The target is a DUF2190 family protein from a Flavobacteriales bacterium.

Target sequence: MTANSGDNLRIHGLTAAADLSGKQYHAVALNTTGQVKVGAKTAANIGILQNDPVANEAASVVAAGMTKAYAGGDIPRGSWVTSNSTGQCVVSTTANASMIGRAVTVGASGKLFEVFVALTNY

Starting minibinder: GIAVEIDKDGNVSVYFEYEPLLAQFPNLKISSYKPYKGIKLSPSQQRRLRAASRRAQEAIRNNDQKGLQAAIREIERILAEQ

In silico complex, binder last:
């Protein structure tokens, strides 16, 4: 069951810049034409992808609030997270880096965990 | 377009992105403006939904209102089969 409407804010009207069928629950950013691409290491992400679109299909993105996300390493509960090179969430120790949000559950590499998305620079 | 979310347990949500859809297709008919959330579908229903969704996206790309309307009706039918 996805979170109800009070748990997160989905952005509508975005489309995928490329085939994102392997990137459900990964961090995503916008490209220069306003389409959705996988977030790179510490990218200025707009949120976590909720579906698996191919190029030019609708992309559903949670930009605030609760969502499942893929972890790219061990993540203690409550940690600030950013994106790694493949769009997975990892603990950030870099001051002033772009952050996706805070871990709500413990993350383990390659596994889903829960993040509270709160896009900010820390 | 039409955002389709399927998790690994077969829970499905479908969001009709009404503003861009109606901007391109002012006469499009959709049975409900509320999203379909958390509908459990079988693997067979999931395959049919993905196929209908791809036909809908192709119709959007081709500015094909009749094709889009048919795809939406099939999507709505699949979601109603629980």
């Amino acid at each position: 069951m996805t979170a109800n409407s009070g748990d997160n804010l989905r952005i509508h009207g975005l489309t995928a810049a490329a085939d994102l069928s392997g990137k459900q629950y990964h961090a995503v950013a916008l490209n220069t034409t306003g389409q959705v691409k996988v977030g790179a290491k510490t990218a200025a992400n707009i949120g976590i992808l909720q579906n698996d679109p191919v190029a030019n299909e609708a992309a559903s993105v949670v930009a605030a609030g609760m969502t499942k996300a893929y972890a790219g390493g061990d993540i203690p509960r409550g940690s600030w997270v950013t994106s790694n090179s493949t769009g997975q969430c990892v603990v950030s120790t870099t001051a002033n880096a772009s952050m996706i949000g805070r871990a709500v559950t413990v993350g383990a590499s390659g596994k889903l965990f829960e993040v509270f998305v709160a896009l900010t620079n820390y | 377009g039409i955002a389709v979310e399927i998790d690994k347990d077969g829970n499905v949500s479908v969001y009709f992105e009404y503003e861009p859809l109606l901007a391109q297709f002012p006469n499009l008919k959709i049975s409900s403006y509320k999203p379909y959330k958390g509908i459990k579908l079988s693997p067979s229903q999931q395959r049919r939904l993905r196929a209908a969704s791809r036909r809908a996206q192709e119709a959007i790309r081709n500015n094909d209102q009749k094709g889009l309307q048919a795809a939406i009706r099939e999507i709505e039918r699949i979601l109603a089969e629980q």

Every structure and every effect on binding described here is computed, reflecting a model's judgment of the interface, and none has been measured.

Step 1 makes the substitution S13→R in the binder's second strand, and it comes out far ahead in the prediction. The serine has no consistent contact with the target, whereas the arginine lies against target R10. Pairing two positive charges looks unpromising, but arginines can stack their flat ends, and binder E5 already offers R10 a counter-charge. The gain probably comes from covering surface that serine is too short to reach. This design becomes the parent.

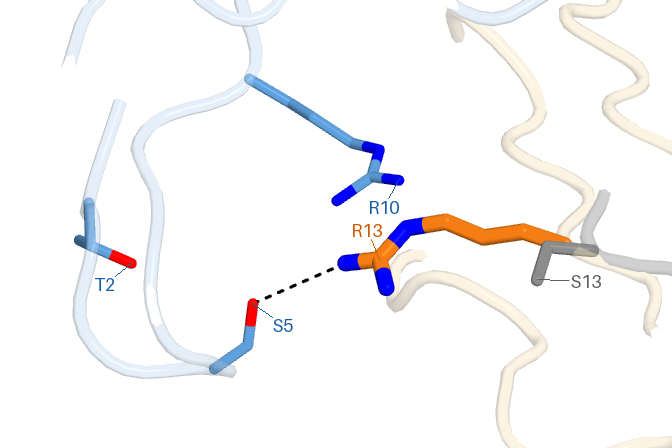
S13→R near target T2, S5 and R10, with the old side chain in gray, the new one in orange and target residues in blue. These views use one predicted model apiece and draw its polar contacts as dashes; only those that persist from model to model count as bonds in the text.

Step 2 combines E17→N with R50→W, a pair expected to reduce affinity sharply. In the parent, binder E17 sits in a loop, resting against target H12 and hydrogen bonding to the backbone of target G13. Binder R50, on the second helix, forms a salt bridge with target D52. The model cannot place the variant reliably. Asparagine is shorter than glutamate and tryptophan has no charge, so either could be responsible. The parent stays.

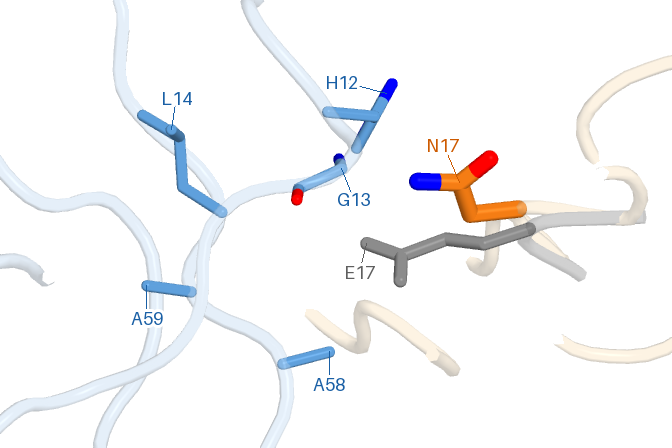
E17→N beside target H12, G13, L14 and A58, with the variant laid onto the parent's pose.

Step 3 tries A3→E with R50→E and falls far behind in the prediction, with no dependable binding pose. Binder A3, on the first strand, only grazes target H12, N51, A58 and S60. A glutamate there may be crowded, while one at position 50 would turn the attraction to target D52 into repulsion. The two effects cannot be separated, and neither substitution is kept.

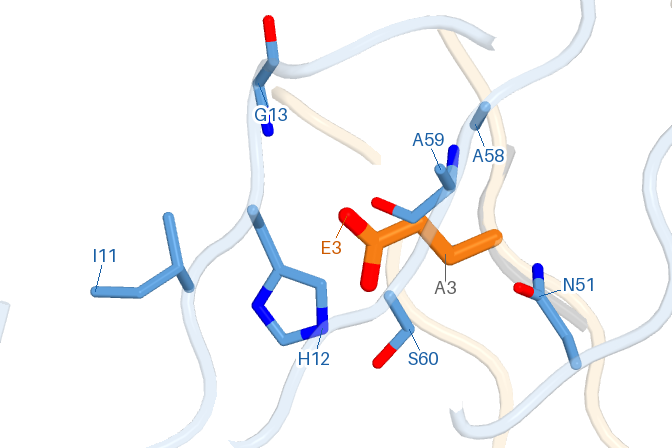
A3→E among target H12, N51, A58 and S60, with the variant superimposed on the parent's pose.

In step 4, E17→P and R50→K are together expected to reduce affinity. The lysine preserves the salt bridge to target D52, but the proline gives up both the contact with target H12 and the hydrogen bond to G13. That makes position 17 the likelier source of the loss, although lysine may not fully match arginine. The parent is unchanged.

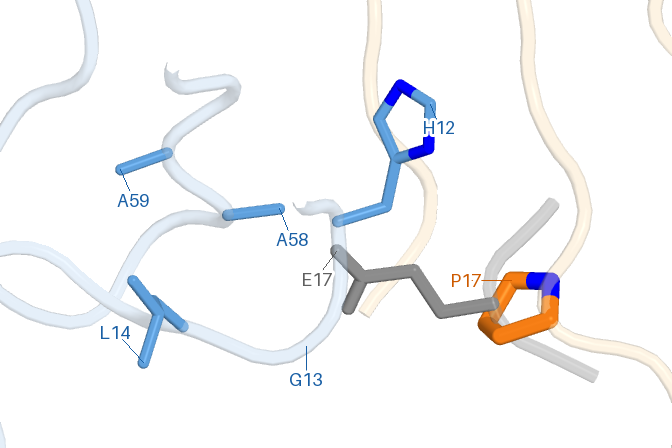
E17→P next to target H12, G13, L14 and A58.

Step 5 pairs V4→A with E19→D, and the prediction puts it far behind, leaving its placement on the target uncertain. Binder V4, on the first strand, merely brushes target N51 and D52, and binder E19, on the first helix, makes no lasting contact. The contacts do not explain so large a drop. Alanine and aspartate might give poorer support to the strand and helix, respectively. Both are dropped.

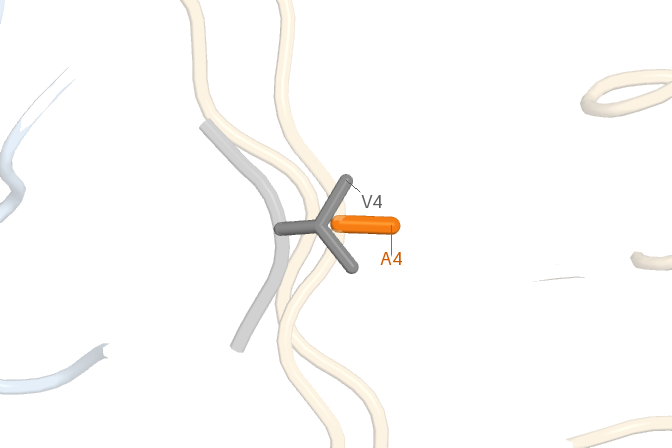
V4→A with the variant laid onto the parent's pose, where no target residue is close enough to draw.

Step 6 introduces Y15→S and K37→Q, for a large expected reduction in affinity. Binder Y15, on the second strand, sets its ring against target H12, while binder K37 is in a loop with no regular target contact. No convincing pose emerges for the variant. Losing the aromatic surface against the histidine is the more plausible cause, though it is not tested alone. The parent is retained.

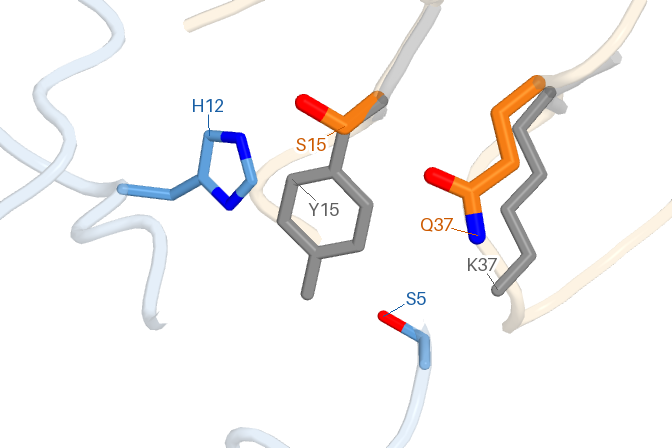
Y15→S and K37→Q, overlaid on the parent's pose, with target S5 and H12.

With V4→L and Q57→N, step 7 comes out ahead in the prediction. Leucine makes the same glancing contact with target N51 and D52 as valine. On the binder's second helix, Q57 simply leans on target E57, and the asparagine keeps that contact while adding a hydrogen bond. The shorter amide may be better placed to meet the carboxylate, but the leucine could also contribute through the binder's own packing. Both substitutions pass into the new parent.

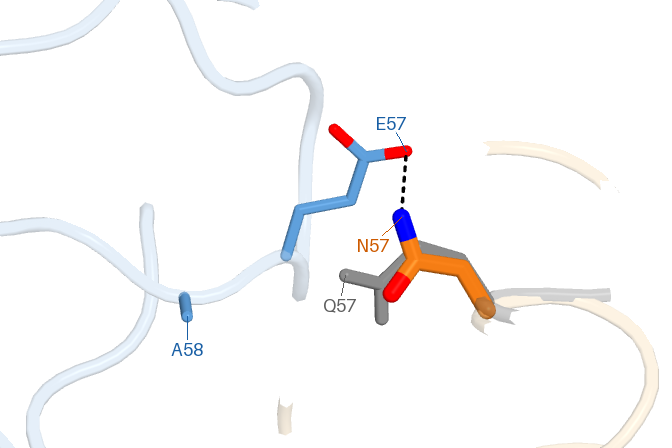
Binder Q57→N beside target E57 and A58.

Step 8, D7→F plus R13→Y, is expected to reduce affinity greatly. In the parent, binder D7 on the first strand forms a salt bridge with target K68, and binder R13 lies against target R10. The variant has no trustworthy pose from which to read new contacts. Phenylalanine cannot supply the charge that suits K68, which is a reasonable suspect, but this pair alone cannot assign the cost. Neither is adopted.

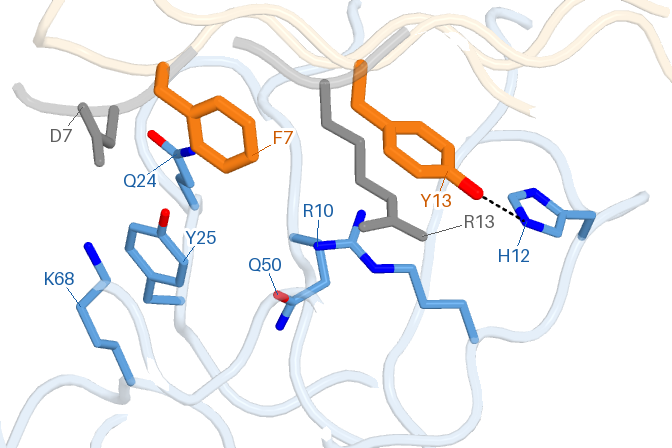
D7→F and R13→Y with target R10, H12, Q24, Y25 and K68.

Step 9 tests A3→Y with R50→N and lands far behind in the prediction. The model again finds no arrangement it can settle on. Tyrosine puts a large ring where alanine already skims target H12, N51, A58 and S60, and asparagine lacks the length and charge for the salt bridge to target D52. Crowding, the missing charge or both could account for it, and the parent carries on.

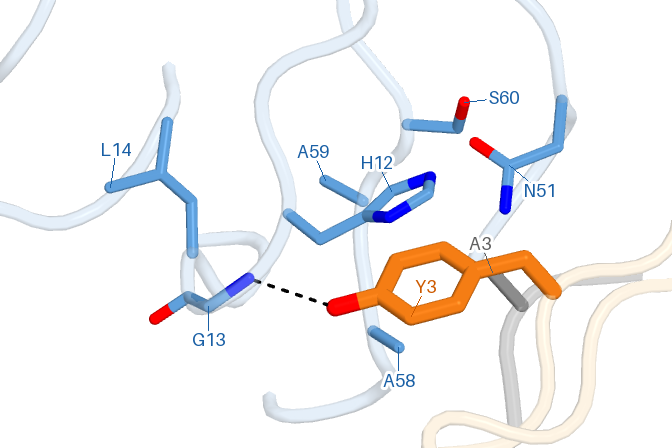
A3→Y surrounded by target H12, N51, A58 and S60.

Step 10 is the single substitution L4→I, which is expected to reduce affinity. Both isomers make only faint contact with target N51 and D52, and binder Y15 even gains a contact with target R10. The interface offers no clear reason for the loss. Isoleucine branches closer to the backbone and may fit differently within the binder. L4 stays.

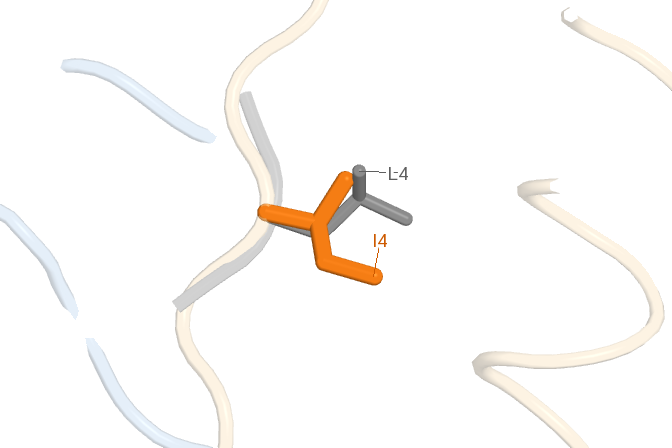
L4→I, with no target residue near enough to be shown.

Step 11 makes E17→N by itself, and the design comes out far behind in the prediction. Glutamate rests on target H12 and hydrogen bonds to the G13 backbone, whereas asparagine hardly reaches either. Binder N57 also loses its hydrogen bond to target E57, and a new contact between binder Y15 and target R10 does not compensate. Glutamate's reach and charge appear to matter here, and this substitution may explain much of step 2. E17 is kept.

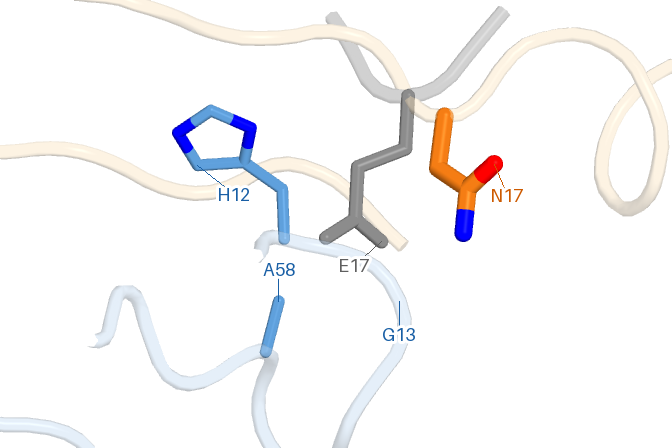
E17→N alongside target H12, G13 and A58.

Step 12 tries A3→T alone, with an expected reduction in affinity. The threonine presses more fully on target A58 and S60 than the alanine does, so extra contact is not automatically useful. A branched side chain may be too bulky here, or may bury its hydroxyl without a partner. A preference for a small residue would also fit the glutamate and tyrosine variants. The parent keeps A3.

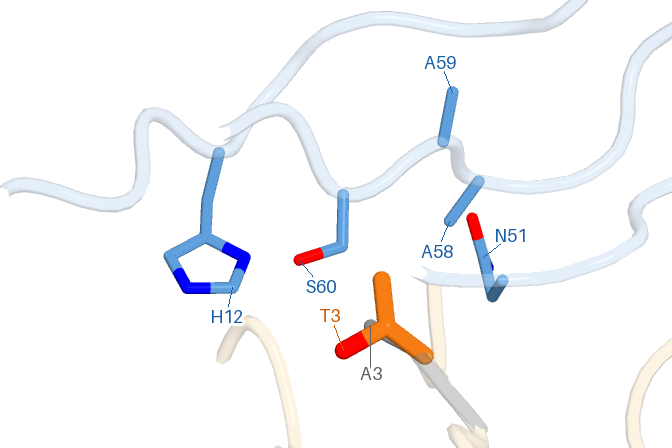
A3→T near target H12, N51, A58 and S60.

In step 13, R54→W comes out about level with the parent in the prediction. Binder R54, on the second helix, has a salt bridge to target E57, while the tryptophan makes no sustained contact. A hydrogen bond from binder K8 to target Y70 also disappears. Both interactions seem dispensable here, perhaps because exposed polar groups are nearly as well satisfied by water. With no gain, R54 remains.

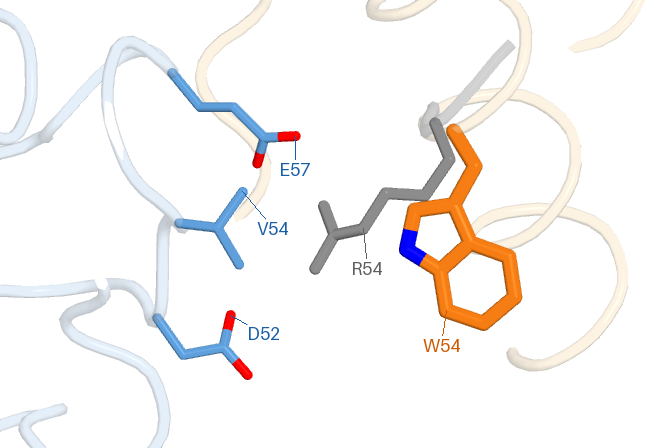
R54→W with target D52, V54 and E57.

Step 14 combines L4→V with R50→I and finishes behind in the prediction. Valine only brushes target N51, and isoleucine abandons the salt bridge to target D52 without making another contact. The binder still docks, so that bridge is not essential to the pose. Its loss probably costs something, but reverting position 4 could too. Neither substitution goes forward.

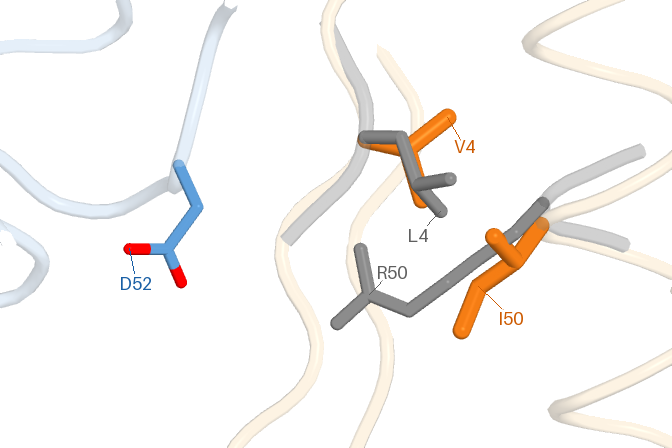
L4→V and R50→I, shown with target D52.

For step 15, Y15→Q and E17→I are expected to reduce affinity by a large margin. Both new side chains still touch target H12, but the aromatic ring and the hydrogen bond to target G13 are gone, as is the bond from binder K8 to target Y70. Simply touching H12 seems insufficient, though the share of each substitution is unknown. The parent stands.

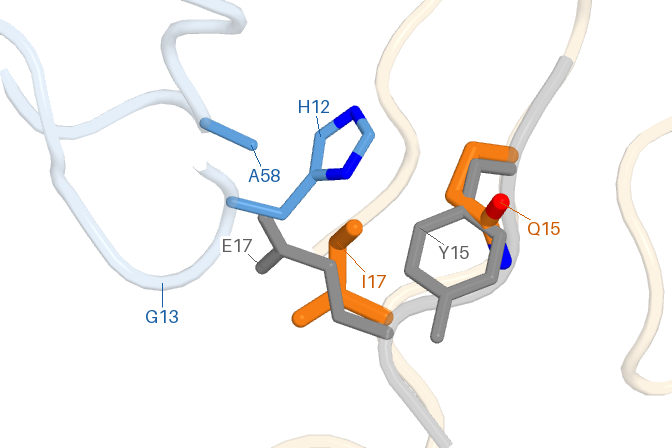
Y15→Q and E17→I by target H12, G13 and A58.

Step 16 pairs R13→Y with L22→Q and is expected to enhance affinity. The tyrosine lies against both target R10 and H12, removing the like-charge pairing and offering a ring that suits both flat side chains. Position 22, on the binder's first helix, has no stable target contact before or after. The pose also shifts: binder E5 leaves target N51 and S60 to rest against and hydrogen bond with target Y25. Tyrosine is the more obvious contributor, but an indirect effect of Q22 cannot be excluded. Its success here also points to D7→F as the likely problem in step 8. Both substitutions are kept.

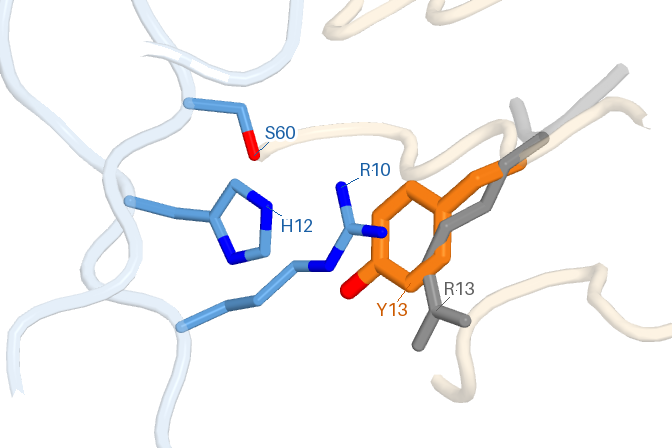
R13→Y beside target R10, H12 and S60.

That design is the best overall. It carries V4→L, S13→Y, L22→Q and Q57→N, has a confidently modelled interface, and is far ahead of the start in the prediction.

Final minibinder: GIALEIDKDGNVYVYFEYEPLQAQFPNLKISSYKPYKGIKLSPSQQRRLRAASRRANEAIRNNDQKGLQAAIREIERILAEQ

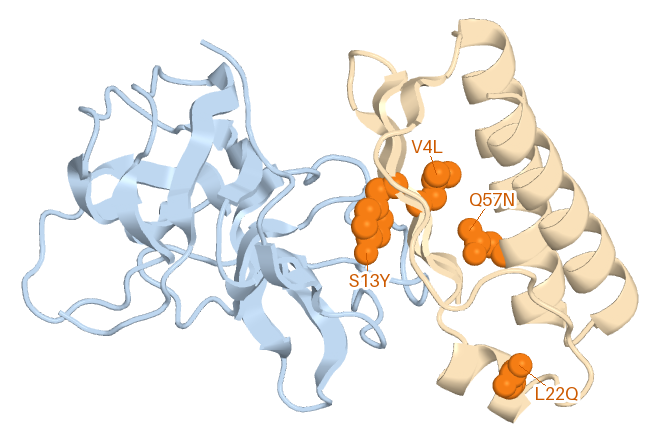
The final complex, with the target in pale blue, the binder in pale orange and the side chains that differ from the start as orange spheres.

For this target, the predictions favor a binder whose second strand and following loop cover target R10 and H12. That means a long or aromatic side chain at binder position 13, tyrosine at 15, and glutamate at 17 to reach the backbone of target G13. On the first strand, binder E5 pairs with target R10 and Y25, the I6 backbone bonds to target Q24, and D7 meets target K68, although E5 and I6 are never varied. On the second helix, the best design uses a positive residue at 50 for target D52 and a short amide at 57 for target E57, while the salt bridge from 54 appears optional. Leucine is preferred at binder position 4, for reasons the contacts leave open.

The predictions argue most directly against shortening E17 or enlarging A3. With less certainty, since those substitutions come in pairs, they also argue against removing the ring at 15 or the charges at 7 and 50.